Engineer: The target is an R-spondin Fu-CRD domain-containing protein from Otophysi: MCFHVAEKRPALFQRQSFRQMLQNLFLVQMHWQLLALLYLVCQTLISTFAVRKRSESWRQDCRSCLECSKENGCLRCSERLFLFLNRDGMRHHGSCVHSCPSGHFGLRGKDLNRCMKCKAPECERCFNKDFCTKCKGGYLLFKGKCFKNCPEGTFPQSTDCVEGCVLSMFGLWGEWSPCQHNGLSCGVRWGQQSRTRELSRNTPEETEALCPPQTESSKCRMKIKCPKDKRKNVRREERRKPQKMLKLFGNKTRHPVQRSSAQRRVTSSQ

The starting nanobody, numbered sequentially along its chain, is: QVQLQESGGGLVQAGGSLRLSCAASGNIRSIKMMGWYRQAPGKEREFVAAISKYGYTYYADSVKGRFTISRDNAKNTVYLQMNSLKPEDTAVYYCASDDNQYWGQGTQVTVSS

Predicted complex (target, then binder):
Amino acid sequence: MCFHVAEKRPALFQRQSFRQMLQNLFLVQMHWQLLALLYLVCQTLISTFAVRKRSESWRQDCRSCLECSKENGCLRCSERLFLFLNRDGMRHHGSCVHSCPSGHFGLRGKDLNRCMKCKAPECERCFNKDFCTKCKGGYLLFKGKCFKNCPEGTFPQSTDCVEGCVLSMFGLWGEWSPCQHNGLSCGVRWGQQSRTRELSRNTPEETEALCPPQTESSKCRMKIKCPKDKRKNVRREERRKPQKMLKLFGNKTRHPVQRSSAQRRVTSSQ
Amino acid sequence: QVQLQESGGGLVQAGGSLRLSCAASGNIRSIKMMGWYRQAPGKEREFVAAISKYGYTYYADSVKGRFTISRDNAKNTVYLQMNSLKPEDTAVYYCASDDNQYWGQGTQVTVSS
Repeated sequence: MCFHVAEKRPALFQRQSFRQMLQNLFLVQMHWQLLALLYLVCQTLISTFAVRKRSESWRQDCRSCLECSKENGCLRCSERLFLFLNRDGMRHHGSCVHSCPSGHFGLRGKDLNRCMKCKAPECERCFNKDFCTKCKGGYLLFKGKCFKNCPEGTFPQSTDCVEGCVLSMFGLWGEWSPCQHNGLSCGVRWGQQSRTRELSRNTPEETEALCPPQTESSKCRMKIKCPKDKRKNVRREERRKPQKMLKLFGNKTRHPVQRSSAQRRVTSSQ
Repeated sequence: QVQLQESGGGLVQAGGSLRLSCAASGNIRSIKMMGWYRQAPGKEREFVAAISKYGYTYYADSVKGRFTISRDNAKNTVYLQMNSLKPEDTAVYYCASDDNQYWGQGTQVTVSS
């Protein structure tokens, strides 16, 4: 009885194996077709997204633009805007701006308003190509030009050099302040020291208002290690007596290191 | 949002004088400089003169010695005194501020020969 069932198994098994093989091939083909369809859908989605993104970018470049080109962006802006040309290899792309970027100024023409470069590379904003109104960081403005150091007869005040003082009006330099770093006079390799000079006593009062005291700062070398007892006492005393710190620095520091250019006159350039 | 208003333009014979005014209004605290440009028919606008809030003055070479710019900070007004006028000075004169972000509508100056 069991042997007759077993003898039919080989033929039935071949038919089941063949059907299984065909089903597997069909499933593989269906998976291929689904993958191909997904690929096509993905490609069309990528294509439509790329076209949409490019179109939106092109429209953004053409906002407030009277004549626009896909290749060069804006060619002519509306009356109140400025055409800014940005060079890209052998071509340029125009855009319309309400105010010109750093290093540029607006020039209104009859038919075209455009951004023009300030001549000096150290100029951030200018009234025309030759006349700077704001210098880049690290420079001081005097009479439409940018200087690393103020010209003779002028003093730094905020971002500008201001007339009204000459060096011959000042007395001798005072003594250097103690060499310190964050209130410490030891335990650090480098610190800062400062000195001030004021106008001579023979100077008129109205000139004193125009000529703030000068301050000079310098790096100074300190002992690397504090004496054990002195270091501990100095730090504790300075932390607990802020008013004493004011005395220790010429704060009279009515002439601190920053008073030379920034703190005494920091806002008066306004 | 600064508004600039020019006035004082007109017709004058060569060798005559005019005084232009530019009044600033609005948010004027940010203005560091005011000045003048001009545009003759068929030409680009050109720089004429400027004055800083500190009173420093600047002139184009073509007007140096003939034009004087001045500023009244209390009135927020800039003046351009134009002397020894020439037919070449005929233009629309525009007041401008700082990086030329703000401009007036212009005032016509005509110098007849």

Analyst: All structures and mutation effects here are inferred from computed predictions, not measured.

Engineer: What do S97F and N100V in CDR3 do?

Analyst: They are predicted to weaken binding relative to the start. Asn100 hydrogen-bonds to the target backbone at Gly106 and Phe127, whereas valine only packs against target Phe105 and Phe127. Phe97 finds no lasting partner, so the lost bonds may go uncompensated.

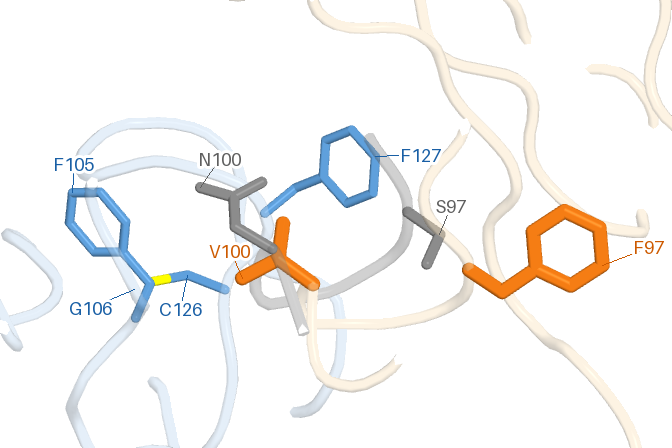
N100V and S97F near target Phe105, Gly106 and Phe127, with old side chains gray, new ones orange and target residues blue. Only one of the repeated predictions is pictured each time, with dashes for its possible hydrogen bonds; the description keeps to bonds found in a majority of the models.

Engineer: What about R29Y with D98W?

Analyst: This variant ranks lower than the start. Arg29 has no stable contact, and Asp98 only grazes target Cys126 and Phe127. The variant cannot be placed reliably, leaving the cause unclear.

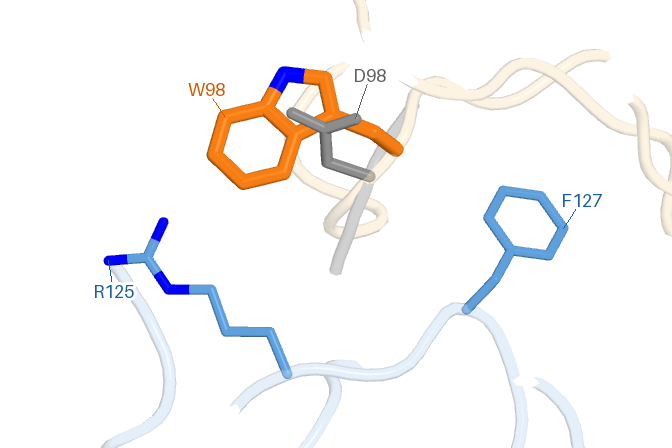
D98W beside target Arg125 and Phe127.

Engineer: And G35L with Y56G?

Analyst: Predicted binding is much weaker, with no dependable pose. Glycine removes the ring that lies against target Phe142, Lys143 and Glu163, while leucine may crowd target Phe127, which Gly35 just reaches.

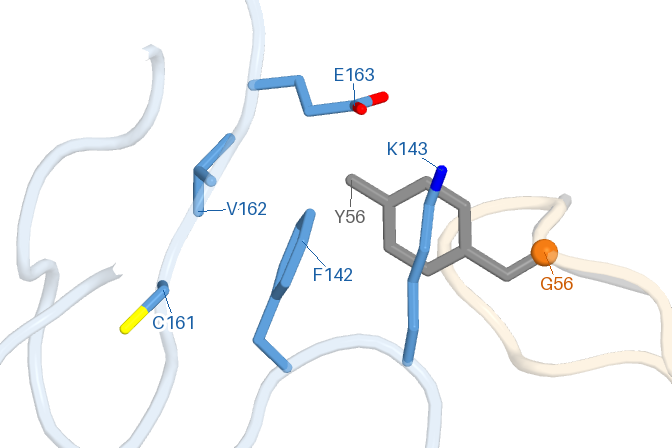
Y56G overlaid on the earlier pose, near target Phe142, Lys143 and Glu163.

Engineer: How do G35A and N100T fare?

Analyst: They rank lower, and the geometry is uncertain. Alanine adds a methyl near target Phe127, and threonine, though polar, may not reproduce Asn100's bonds to the target backbone.

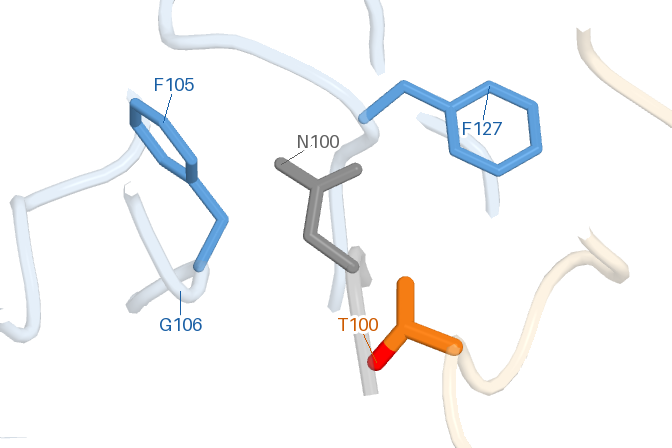
N100T with target Phe105, Gly106 and Phe127.

Engineer: What happens with G35D and D99R?

Analyst: They are predicted to weaken binding greatly. No clear pose emerges, but Asp99's salt bridge to target Arg125 would become a pairing of like charges, and Asp35 could bury a charge beside target Phe127.

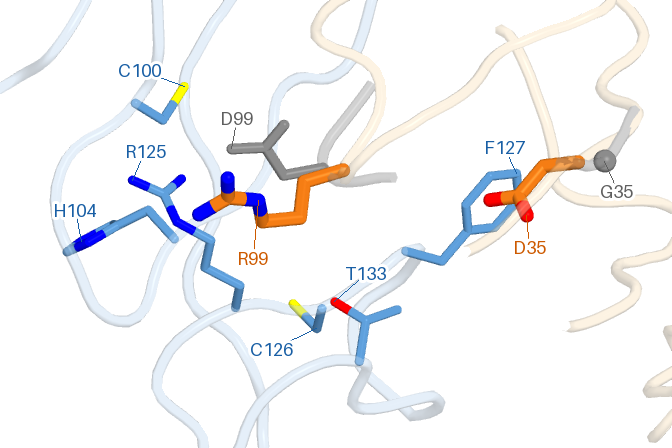
D99R and G35D overlaid on the earlier pose, near target Arg125 and Phe127.

Engineer: And Y56R with D99L?

Analyst: That ranks far lower, without a trustworthy placement. Leucine cannot keep the salt bridge to target Arg125, and arginine may poorly replace a ring resting against target Phe142 and positively charged Lys143.

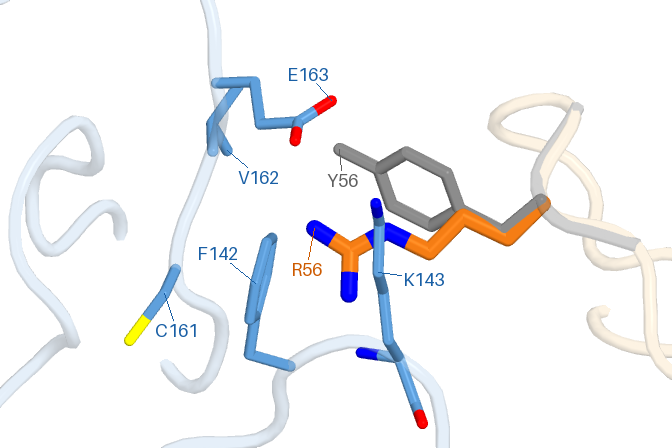
Y56R overlaid on the earlier pose, near target Phe142, Lys143 and Glu163.

Engineer: What comes of A50S and S97V?

Analyst: Predicted binding is far weaker. Ala50 rests against target Phe127, and Ser97 brushes it. A new hydroxyl or branched side chain might disturb that fit, though the variant's pose is unresolved.

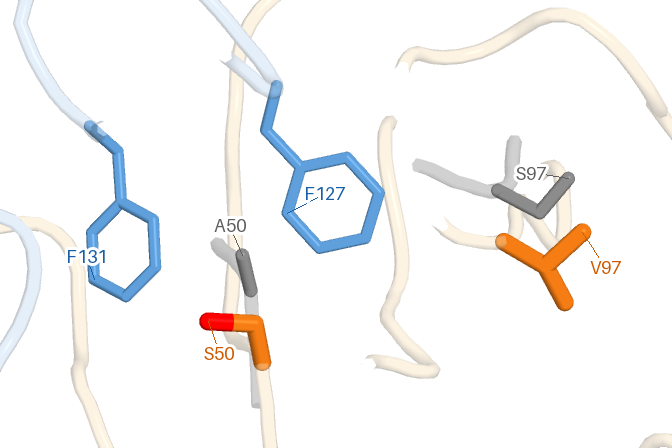
A50S and S97V near target Phe127 and Phe131.

Engineer: How about G35F and K53L?

Analyst: The pair ranks much lower, and its contacts are uncertain. Lys53 hardly meets the target, only skimming its Gln270, so I suspect the bulky Phe35 lacks room beside target Phe127.

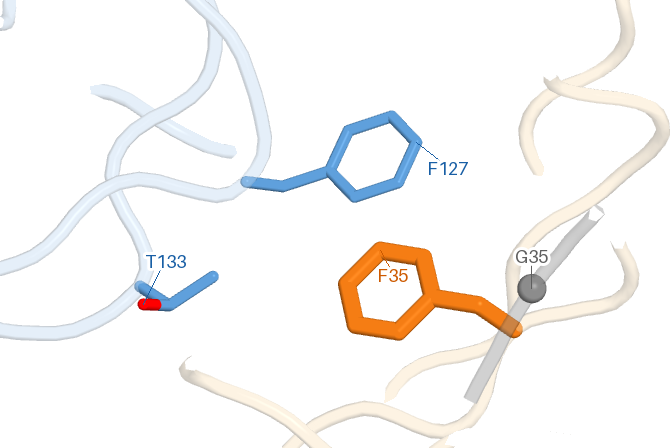
G35F beside target Phe127 and Thr133.

Engineer: What about A96M with N100M?

Analyst: These are predicted to weaken binding, with no settled pose. Methionine may be too long where Ala96 meets target Phe127, and it cannot donate Asn100's side-chain hydrogen bonds.

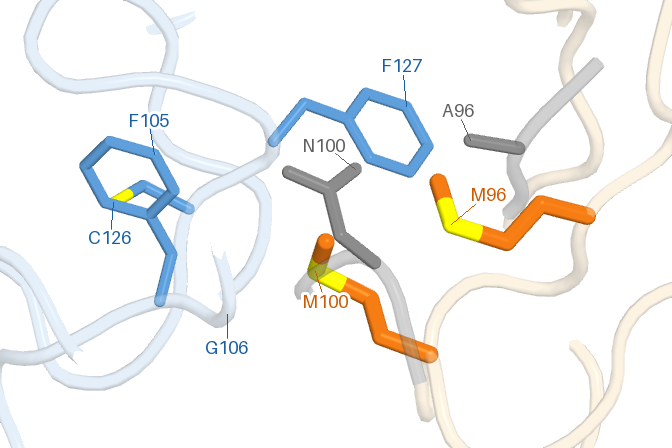
N100M and A96M near target Phe105, Gly106 and Phe127.

Engineer: And Y58R with D98I?

Analyst: Predicted binding is much weaker than for the start, still the best design so far. Tyr58 lies against target Phe131 and Lys143 and bonds to the target backbone at Lys143 and Gly144, while Asp98 makes only glancing contact. Without a reliable pose, either mutation could be responsible.

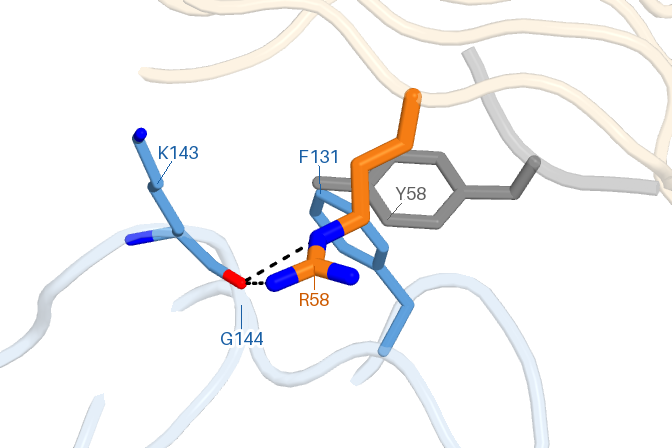
Y58R with target Phe131, Lys143 and Gly144.

Engineer: What do K32R and Y58H do?

Analyst: They are predicted to strengthen binding, and both carry forward. Lys32 merely grazes target Thr133, but arginine bonds to that residue's backbone and forms a salt bridge with target Asp160. His58 retains only the packing against target Phe131. Arginine's broad, charged tip plausibly outweighs those losses, although neither mutation appears alone.

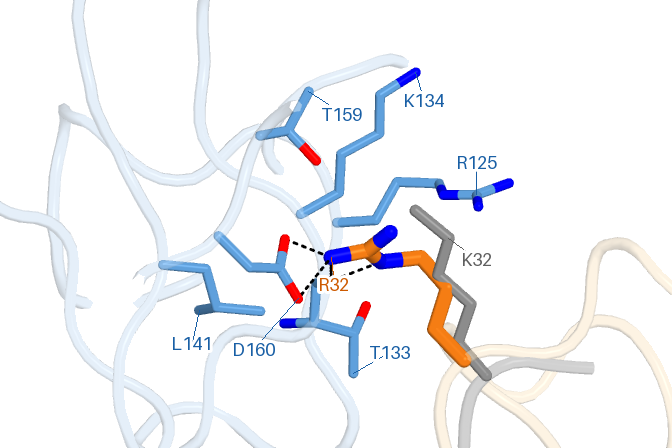
K32R among target Arg125, Thr133 and Asp160.

Engineer: From there, what about S30R and R32W?

Analyst: The variant ranks far below the best design so far. Binder position 30 has no persistent contact before or after, and tryptophan loses Arg32's links to target Thr133 and Asp160, probably the main cost.

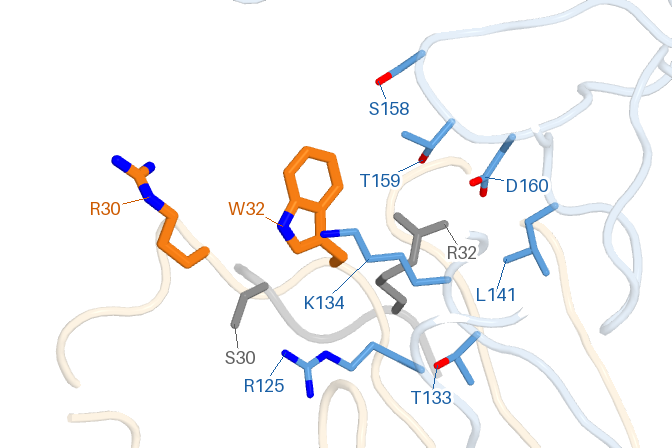
R32W and S30R near target Arg125, Thr133 and Asp160.

Engineer: And R32I with Y56R?

Analyst: They are predicted to weaken binding sharply. The pose is uncertain, but isoleucine cannot make Arg32's polar contacts. The binder also gives up Tyr56, which in the best design so far both packs and hydrogen-bonds with target Glu163.

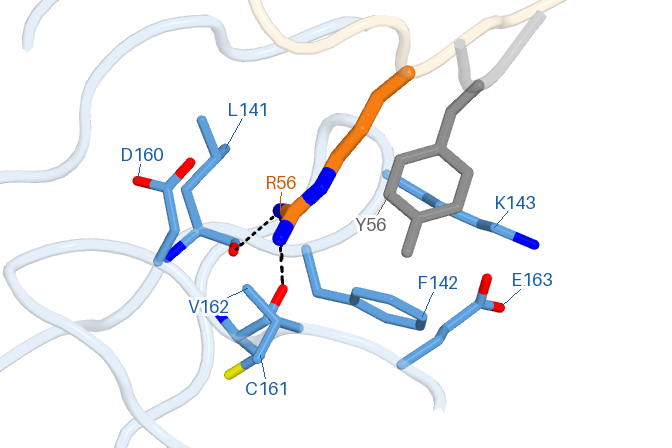
Y56R beside target Phe142, Lys143 and Glu163.

Engineer: How do S52N and Q101G fare?

Analyst: Predicted binding is stronger, so both are kept. Binder position 52 stays without a firm contact, and Gly101 trades glutamine's packing against target Ser99 for a light touch on target Arg108. Elsewhere, the binder's Ser30 backbone bonds to target Arg125, and Arg32 packs against target Thr133, though close to that positive Arg125. Binder Arg45 loses its like-charge encounter with target Arg108, and Asn100 its bond to target Phe127. The benefit may come from this wider resettling.

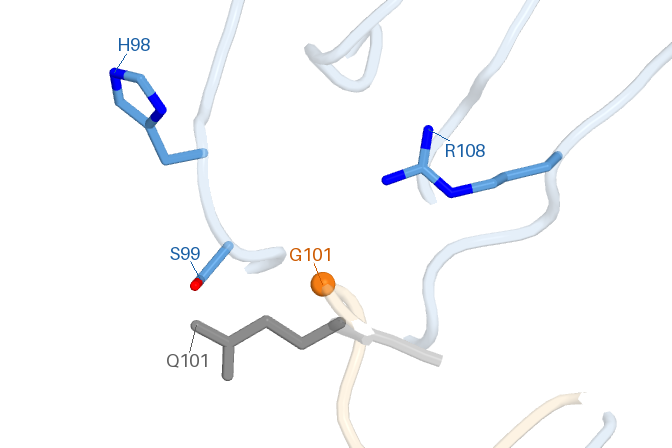
Q101G near target His98, Ser99 and Arg108.

Engineer: What about M33F with G101L?

Analyst: This ranks far lower. Phe33 adds target Phe131 and Leu141 to methionine's partners, Phe127 and Thr133, and Leu101 meets target Ser99. But the pose shifts: binder Asp99 gains a salt bridge to target Arg125, while Ser30 loses its bond there and Arg32 its packing against target Thr133. The added bulk may displace a better overall fit.

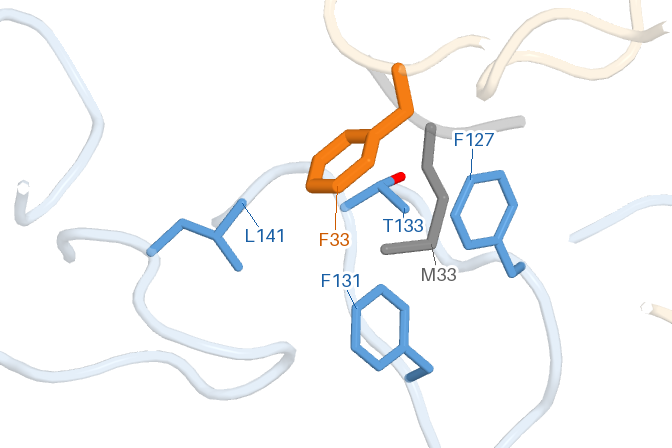
M33F among target Phe127, Phe131, Thr133 and Leu141.

Engineer: And M33A with M34L?

Analyst: The variant ranks higher and becomes the best design so far. Ala33 only skims target Phe127, Phe131 and Thr133, and Leu34, like methionine, just brushes that Phe127. Meanwhile, binder Arg32 gains packing against target Arg125 and Lys134, and Ala50 against target Phe131. A smaller residue 33 may let its neighbours settle closer, though Leu34 could contribute.

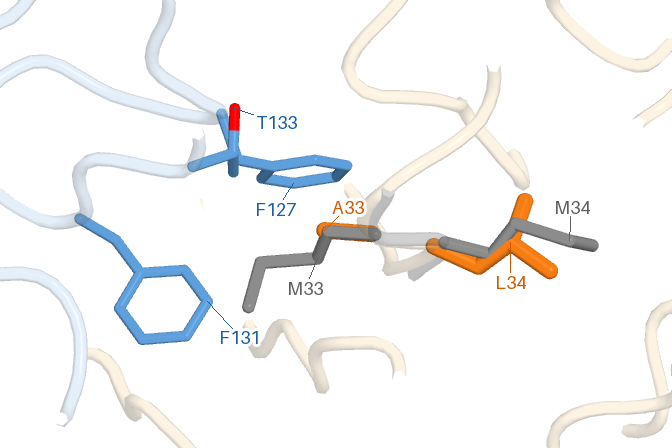
M33A and M34L near target Phe127, Phe131 and Thr133.

Engineer: What do L34M and N52D do?

Analyst: Predicted binding is essentially unchanged, and neither is kept. Asn52 by now rests against target Phe131, as does aspartate, and residue 34 still grazes target Phe127. Binder Asn100 gains a bond to the target's Cys100 backbone without evident net benefit.

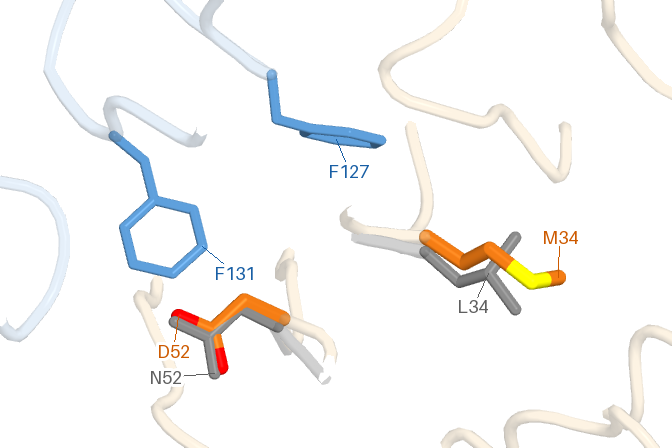
N52D and L34M near target Phe127 and Phe131.

Engineer: Which design is best overall?

Analyst: The one carrying K32R, M33A, M34L, S52N, Y58H and Q101G, which ranks far higher than the start and has a confidently predicted interface: QVQLQESGGGLVQAGGSLRLSCAASGNIRSIRALGWYRQAPGKEREFVAAINKYGYTHYADSVKGRFTISRDNAKNTVYLQMNSLKPEDTAVYYCASDDNGYWGQGTQVTVSS

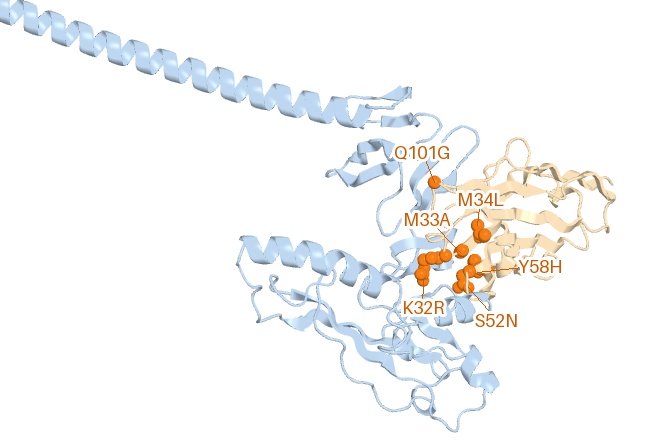
The final complex, with the target pale blue, the binder pale orange and side chains that differ from the start as orange spheres.

Engineer: What does this target want from a binder?

Analyst: The predictions favor a snug surface around target Phe127 and Phe131, built from the binder's rings at Tyr37, Phe47 and His58, small Ala50 and Ala96, and Asn52. On the flanks, binder Tyr56 covers target Phe142, Lys143 and Glu163, Tyr54 bonds to target Asp160, Arg45 and Trp103 hold target Arg108, and Asn100 packs against target Phe82, Ser99 and Gly106.

They also favor matched charges, with binder Arg32 reaching target Asp160 and Asp98 pairing with target Arg125, each also bonding to target Thr133. Binder positions 33, 35 and 101 do best small, while 34 and 52 appear to tolerate similar side chains.

Because the mutations come in pairs, individual effects remain inferences, but the predictions disfavor adding bulk near target Phe127, putting hydrophobic residues at binder position 32, and replacing the binder's Tyr56, Asp99 or Asn100.